User: The target is an HTH psq-type domain-containing protein from Sinorhizobium, with this sequence: MPMPNDVAEIASMIRRLEETGMSRKAIAEGANVGASAITRIMLGDAKSPSFRVVNSIKRFYGETFPNADPPQQRFAPGCAPRAGR

The starting binder is an antibody Fv: VH: EVQLVQSGAEVKKPGASVKVSCKASGYSFIFSVIHWVRQAPGQGLEWIGGIFIRFDSTVYRRKFQGRVTMTADTSTSTVYMELSSLRSEDTAVYYCARISQYAVFDVWGQGTLVTVSS VL: DVQVTQSPSSLSASVGDRVTITCRSSQSLLEDDGINLLSWYLHKPGKAPQLLIYEASNRASGVPDRFSGSGSGTDFTLTISSLQPEDFATYYCMQSSPGTFTFGQGTKVEIK

Predicted starting complex, target first:
Amino acid sequence: MPMPNDVAEIASMIRRLEETGMSRKAIAEGANVGASAITRIMLGDAKSPSFRVVNSIKRFYGETFPNADPPQQRFAPGCAPRAGR
Amino acid sequence: EVQLVQSGAEVKKPGASVKVSCKASGYSFIFSVIHWVRQAPGQGLEWIGGIFIRFDSTVYRRKFQGRVTMTADTSTSTVYMELSSLRSEDTAVYYCARISQYAVFDVWGQGTLVTVSS
Amino acid sequence: DVQVTQSPSSLSASVGDRVTITCRSSQSLLEDDGINLLSWYLHKPGKAPQLLIYEASNRASGVPDRFSGSGSGTDFTLTISSLQPEDFATYYCMQSSPGTFTFGQGTKVEIK
Repeated sequence: MPMPNDVAEIASMIRRLEETGMSRKAIAEGANVGASAITRIMLGDAKSPSFRVVNSIKRFYGETFPNADPPQQRFAPGCAPRAGR
Repeated sequence: EVQLVQSGAEVKKPGASVKVSCKASGYSFIFSVIHWVRQAPGQGLEWIGGIFIRFDSTVYRRKFQGRVTMTADTSTSTVYMELSSLRSEDTAVYYCARISQYAVFDVWGQGTLVTVSS
Repeated sequence: DVQVTQSPSSLSASVGDRVTITCRSSQSLLEDDGINLLSWYLHKPGKAPQLLIYEASNRASGVPDRFSGSGSGTDFTLTISSLQPEDFATYYCMQSSPGTFTFGQGTKVEIK
């Protein structure tokens, strides 16, 4: 089962993808996950996304930004369930 | 090494269209996100739009919607930007650029001068 | 829609001078995770633009350390600590918002 910081990490990845101009629909299609899963992660409503969802998003991010540094964890209040913001 | 190489300069009449190419090398093209930026003489940099090649999905600055089309040919690793209904104020150097994870343009093509004159 | 305005529009300076250029945004560029979506570019005639600074204060790879960025929210500064002859260029700030990118109008730096 994915750990809480996995949720924060993939939320940061989705945010960085959006910041390049990519829509959530395109991100969902590229990661091969449901659009609702993307929305729930970004709203902070996804408590334990499946291992498949987490890995799919990480794979898509790595494909989009080859040789990228691991993303700095990024949280908005209520967008990601990471303590210590 | 990542490179973006653009097609050569173009001279066009008002009302015509121009299609500028941008060939990518040194990374997997199908996963690329390529944007276009231009600079008219004596003016600043202006973002035009971008293409997400894997999905053939585009975003255009509102000012250019209806006149710009971006496409990709994965067999040649080439992105195209076509601007129609050209006006003299479209005279500019057009750049393609790769966007990074930090939402910045970290790799640029050499530029393509498009001149629109009667 | 976010607008960014640079100051000054142009300046003349001598080799060795400290140069500052400001960029002001109509809306805060500080994301609620502490990241500022503001970058700086250098553009010389006949060459492609070059990324200098990303996320307000991070130097891009290969950029000399005389270039630094600072600021947060709506007010940002690019500083060149000791101007060199090769620093003659126009400098642009750029904001990144999801789906849009806006450049400032540019600051032309002329070297005497």

What is the site like?

Reply: It spans helices and loops, with Thr20, Gly21, Met22 and Phe65 amid charged residues such as Arg15, Arg16, Glu19 and Glu63. Target residues have no prefix, H: and L: mark the antibody's heavy and light chains, and numbering is sequential along each chain. All structures and binding outcomes here are computed predictions, not measurements.

User: Is isoleucine in place of L:Asp33 harmful or helpful?

Reply: Neither, by prediction. Salt bridges to Arg15 and Arg74 give way to packing against Arg15. The pose shifts, and a new backbone hydrogen bond from H:Gln101 to Arg16 may compensate.

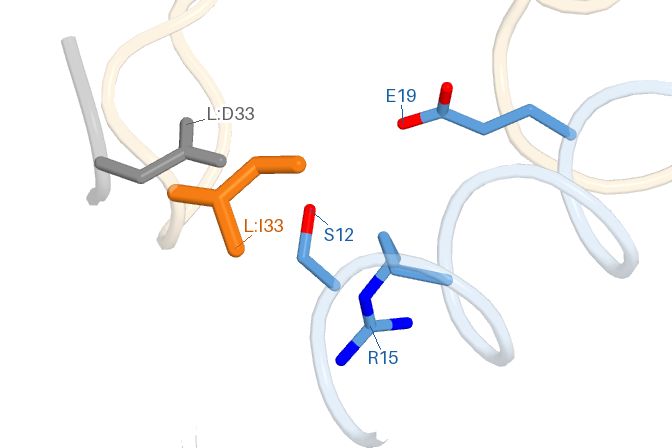
Isoleucine in place of L:Asp33 near Ser12, Arg15 and Glu19, with the old binder overlaid on the new pose (old side chain gray, new orange, target residues blue). Only one of the repeated predictions is pictured each time, with dashes for its possible hydrogen bonds; the description keeps to bonds found in a majority of the models.

User: Would isoleucine in place of H:Phe55 leave binding unaffected?

Reply: No, predicted binding rises sharply, and this mutant becomes the reference, the design that subsequent mutations build on and are compared with. Phenylalanine lies against Ala26, Glu29, Gly30 and Phe60, while isoleucine keeps only Ala26. The ring may crowd this patch, but the contacts alone don't explain the gain.

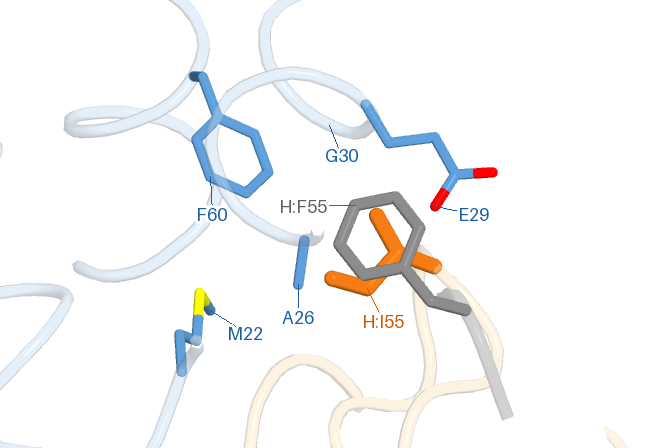
Isoleucine in place of H:Phe55, with Ala26, Glu29, Gly30 and Phe60.

User: Is binding preserved with histidine in place of L:Phe101?

Reply: No, it's predicted to fall. Phenylalanine rests on Thr20, whereas histidine only grazes Glu19 and Thr20, and L:Asp32 and L:Asp33 lose their salt bridges to Arg15. A nonpolar ring seems the better fit.

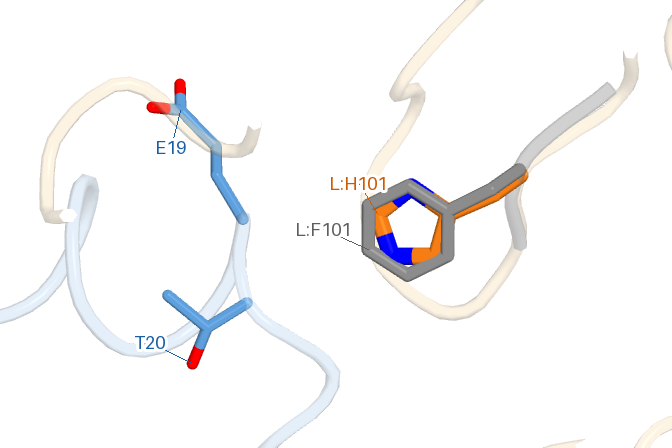
Histidine in place of L:Phe101, with Glu19 and Thr20.

User: Does leucine in place of L:Asp33 hurt or help?

Reply: Neither, in the model. The pose moves and leucine finds no lasting contact, so the aspartate's bridges to Arg15 and Arg74 appear dispensable.

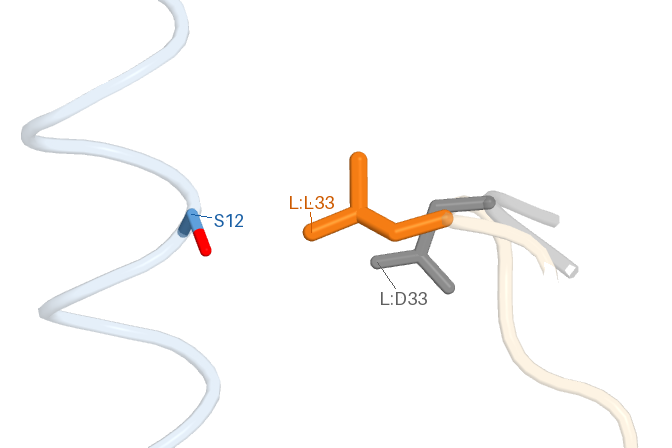
Leucine in place of L:Asp33 near Ser12, with the old binder overlaid on the new pose.

User: Is it true that tyrosine in place of H:Gln101 leaves binding unaffected?

Reply: No, predicted binding drops steeply. Tyrosine contacts Arg16, Tyr61, Phe65 and Ala68, but the hydrogen bonds to Arg16 and Tyr61 disappear. The pose shifts, H:Tyr102 leaves Arg16, and L:Asp32 and L:Asp33 stop pairing with Arg15. The ring is perhaps too bulky.

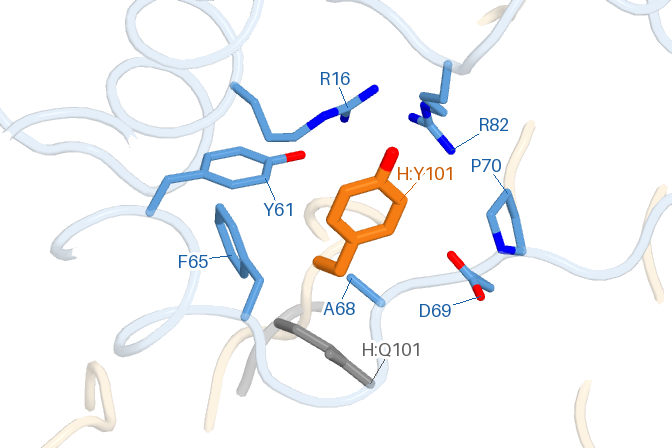
Tyrosine in place of H:Gln101, with Arg16, Tyr61, Phe65 and Ala68.

User: Is binding preserved with isoleucine in place of H:Val33 and threonine in place of H:Ser100?

Reply: Preserved and improved, by prediction, so both enter the reference. Valine hardly reaches the target, while isoleucine packs against Thr20, Thr64 and Phe65. Threonine, like serine, only brushes Thr20 and Phe65. The added packing may outweigh the lost bonds from H:Gln101 to Tyr61 and L:Asp33 to Arg15, though neither mutation can be credited alone.

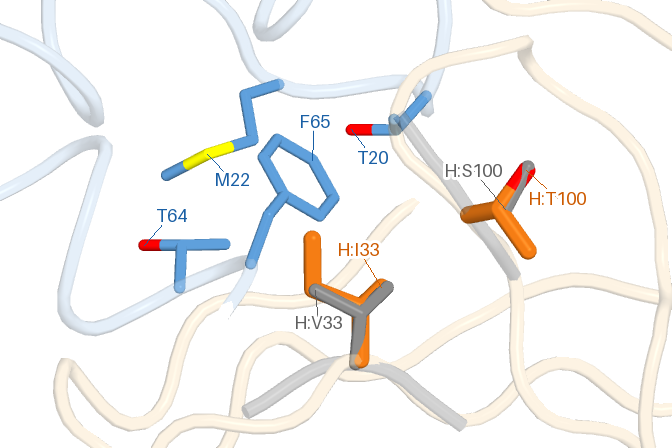
Isoleucine in place of H:Val33 and threonine in place of H:Ser100, with Thr20, Thr64 and Phe65.

User: Is leucine in place of H:Phe52, with lysine in place of L:Glu31, harmful or helpful?

Reply: Neither, as modelled. Leucine keeps Met22 but releases Thr20 and Gly21. Lysine bridges to Glu19 instead of Arg15, yet sits near the positive Arg16, and the shifted pose loses contacts with Arg74. Gains and losses may cancel.

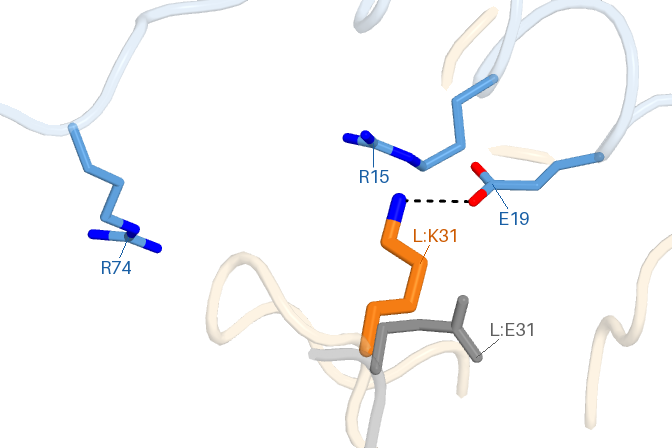
Lysine in place of L:Glu31, with Arg15, Glu19 and Arg74.

User: Would glutamate in place of L:Asp32 leave binding unaffected?

Reply: Yes, essentially no change is expected. The longer acid pairs with Arg85 instead of Arg15, trading one salt bridge for another.

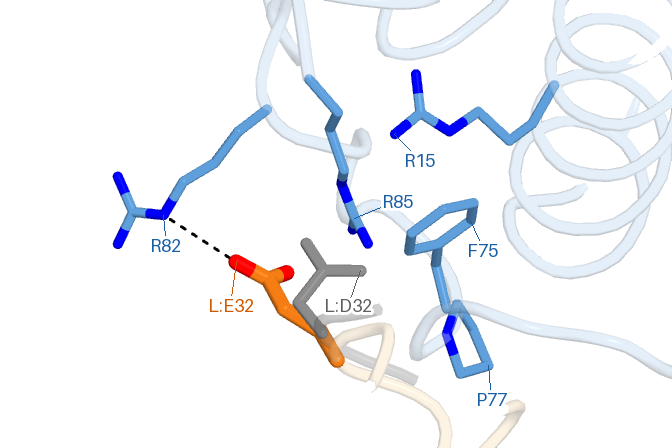
Glutamate in place of L:Asp32, with Arg15 and Arg85.

User: Does binding hold with lysine in place of H:Arg54?

Reply: Yes, predicted binding is essentially preserved. Arginine forms a hydrogen bond to the Gly30 backbone and a salt bridge with Glu63. Lysine scarcely reaches either, so neither bond seems essential.

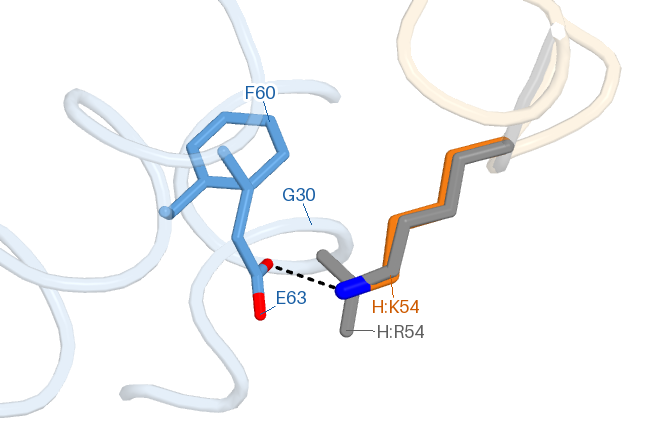
Lysine in place of H:Arg54, with Gly30, Phe60 and Glu63.

User: Is glutamate in place of H:Phe52 harmful or helpful?

Reply: Very harmful, the prediction says. Of the ring's partners, Thr20, Gly21 and Met22, only Met22 remains, and L:Ile35 loses Arg74. The leucine-containing mutant sheds these contacts too, so the likelier cost is putting a charge against an uncharged patch.

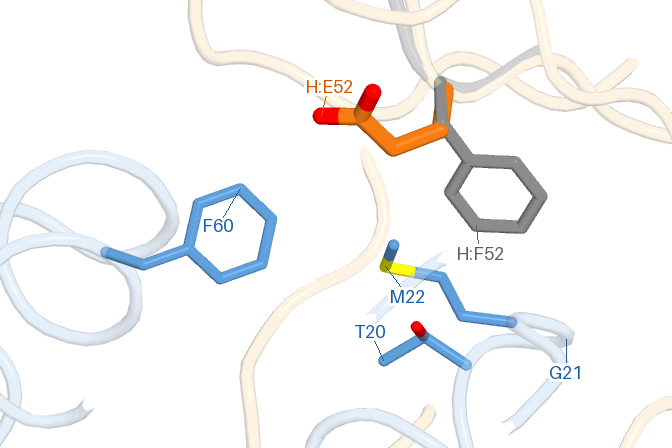
Glutamate in place of H:Phe52, with Thr20, Gly21 and Met22.

User: Would isoleucine in place of both H:Phe52 and L:Asp32 leave binding unaffected?

Reply: No, modelled binding drops. H:Ile52 holds Met22 without Thr20 or Gly21, L:Ile32 merely skims Arg15 where aspartate forms a bridge, and L:Glu31 also loses its Arg15 bridge. This mutant alone can't separate the two effects.

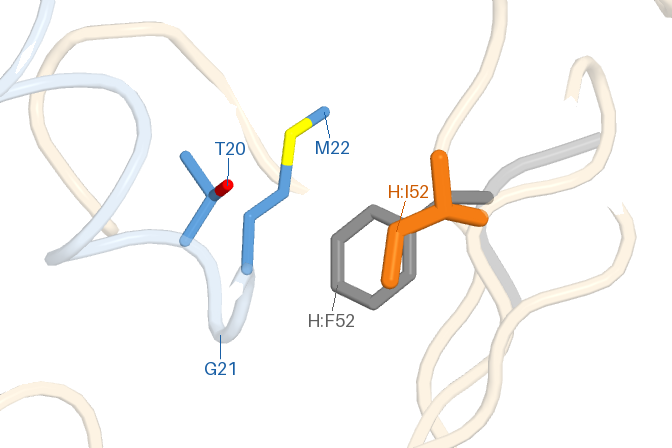
Isoleucine in place of H:Phe52, with Thr20, Gly21 and Met22.

User: Is binding preserved with asparagine in place of H:Ile99 and phenylalanine in place of H:Gln101?

Reply: No, it's predicted to be greatly reduced. In the reference, H:Ile99 rests on Thr20 and H:Gln101 on Phe65 and Ala68. The mutant has no reliable pose, so its contacts can't tell us why.

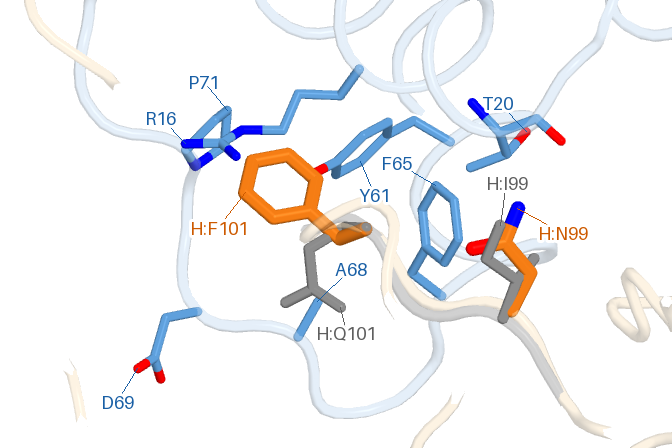
Asparagine in place of H:Ile99 and phenylalanine in place of H:Gln101, overlaid on the earlier pose near Thr20, Phe65 and Ala68.

User: Does leucine in place of H:Ile99 hurt or help?

Reply: It hurts predicted binding badly. Again the complex can't be placed with confidence. Leucine matches isoleucine in size but branches farther from the backbone, so exact shape may matter, either against Thr20 or in supporting the loop.

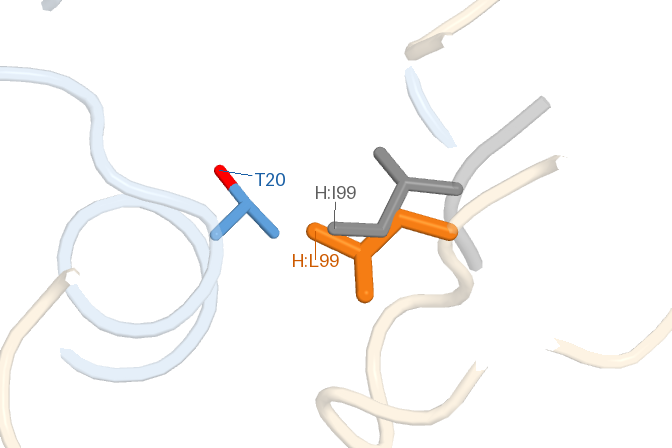
Leucine in place of H:Ile99, with Thr20.

User: Would phenylalanine in place of H:Arg54, plus valine in place of H:Thr100, leave binding unaffected?

Reply: No, a large drop is expected. Phenylalanine touches Gly30 but lacks arginine's bonds to Gly30 and Glu63, while valine, like threonine, makes little contact. In the altered pose, L:Asp33 swaps Arg74 for Arg16. Since lysine is tolerated at H:54, losing the positive charge may matter, but valine could also be responsible.

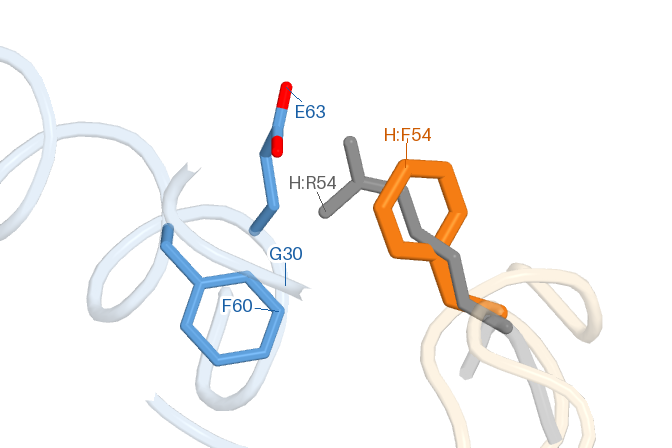
Phenylalanine in place of H:Arg54, with Gly30, Phe60 and Glu63.

User: Is binding preserved with just isoleucine in place of L:Asp32?

Reply: Yes, essentially, in the model. Isoleucine settles against Phe75, while this position and L:Glu31 both lose bridges to Arg15. That tolerance points to H:Ile52, alone or in combination, as the liability in the double isoleucine mutant.

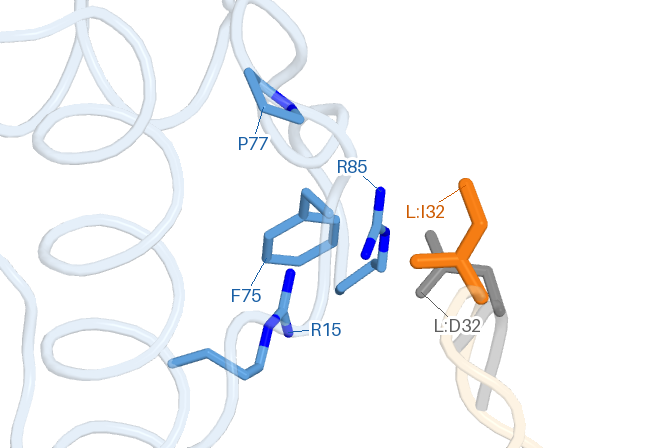
Isoleucine in place of L:Asp32, with Arg15 and Phe75.

User: Is methionine in place of H:Phe52 harmful or helpful?

Reply: Neither, by prediction. Like the other replacements here, it keeps only Met22, so contacts don't distinguish them. A flexible, nonpolar chain may adapt better than branched isoleucine or charged glutamate.

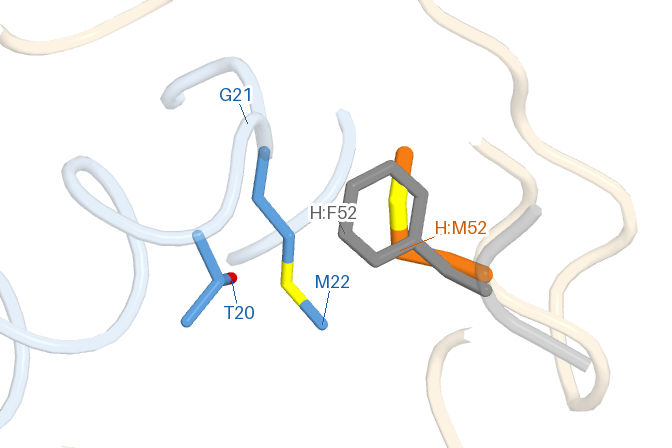
Methionine in place of H:Phe52, with Thr20, Gly21 and Met22.

User: Is it true that asparagine in place of L:Glu31 leaves binding unaffected?

Reply: No, predicted binding rises, and this becomes the reference. Glutamate pairs with Arg15 but lies near the negative Glu19. Asparagine packs against Arg15 and hydrogen-bonds to Glu19, plausibly relieving repulsion. The pose also shifts: L:Asp33 loses Arg74, H:Arg54 and H:Ile55 reach Phe60, and H:Tyr102 bonds to the Ala68 backbone.

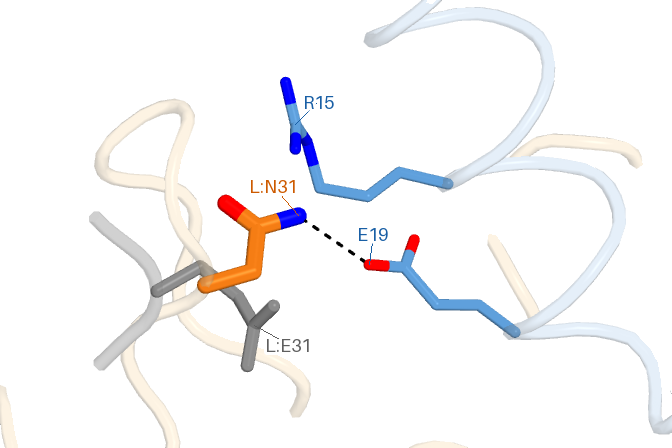
Asparagine in place of L:Glu31 near Arg15 and Glu19, with the old binder overlaid on the new pose.

User: Does binding hold with lysine in place of H:Ala103?

Reply: No, modelled binding is far weaker. Lysine keeps alanine's contact with Glu19 and adds a salt bridge, but the pose moves and H:Tyr102 loses Arg16, Ala68 and Pro71. There is probably too little room for a long side chain.

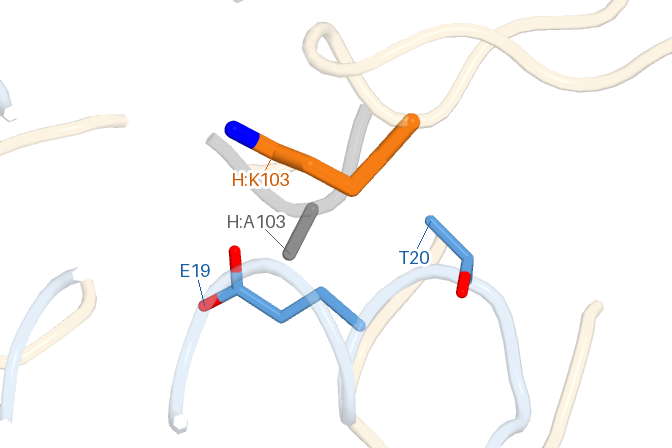
Lysine in place of H:Ala103, with Glu19 and Thr20.

User: Which design is best overall?

Reply: The one carrying H:Ile33, H:Ile55, H:Thr100 and L:Asn31, with a confidently modelled interface and predicted binding far above the start: VH: EVQLVQSGAEVKKPGASVKVSCKASGYSFIFSIIHWVRQAPGQGLEWIGGIFIRIDSTVYRRKFQGRVTMTADTSTSTVYMELSSLRSEDTAVYYCARITQYAVFDVWGQGTLVTVSS VL: DVQVTQSPSSLSASVGDRVTITCRSSQSLLNDDGINLLSWYLHKPGKAPQLLIYEASNRASGVPDRFSGSGSGTDFTLTISSLQPEDFATYYCMQSSPGTFTFGQGTKVEIK

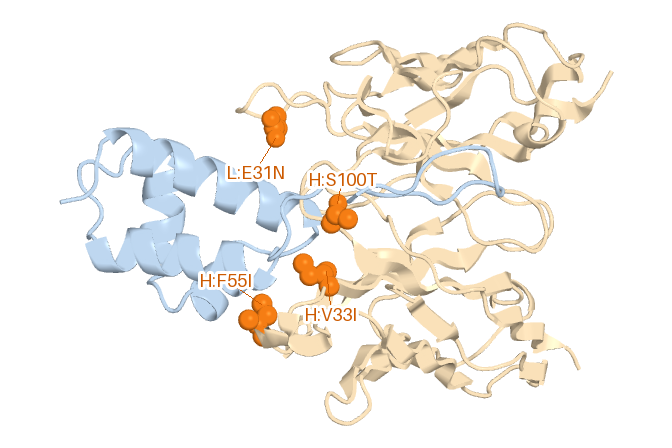
The final complex, with the target pale blue, the binder pale orange and side chains that differ from the start as orange spheres.

User: What does this target want from a binder?

Reply: The predictions favor well-fitted nonpolar side chains around Thr20: isoleucine at H:99, phenylalanine at L:101, and phenylalanine at H:52, where methionine also serves. They favor isoleucine over phenylalanine at H:55 beside Ala26, and H:Ile33 together with H:Thr100 near Phe65.

Near Glu19, they prefer neutral, hydrogen-bonding asparagine at L:31 and small alanine at H:103. Glutamine suits H:101, and either arginine or lysine suits H:54 near Glu63. Individual salt bridges from L:32 and L:33 appear to matter little.

They argue against glutamate and probably isoleucine at H:52, leucine at H:99, histidine at L:101, and extra bulk at H:101 or H:103, where a new contact can come at the expense of neighbouring ones.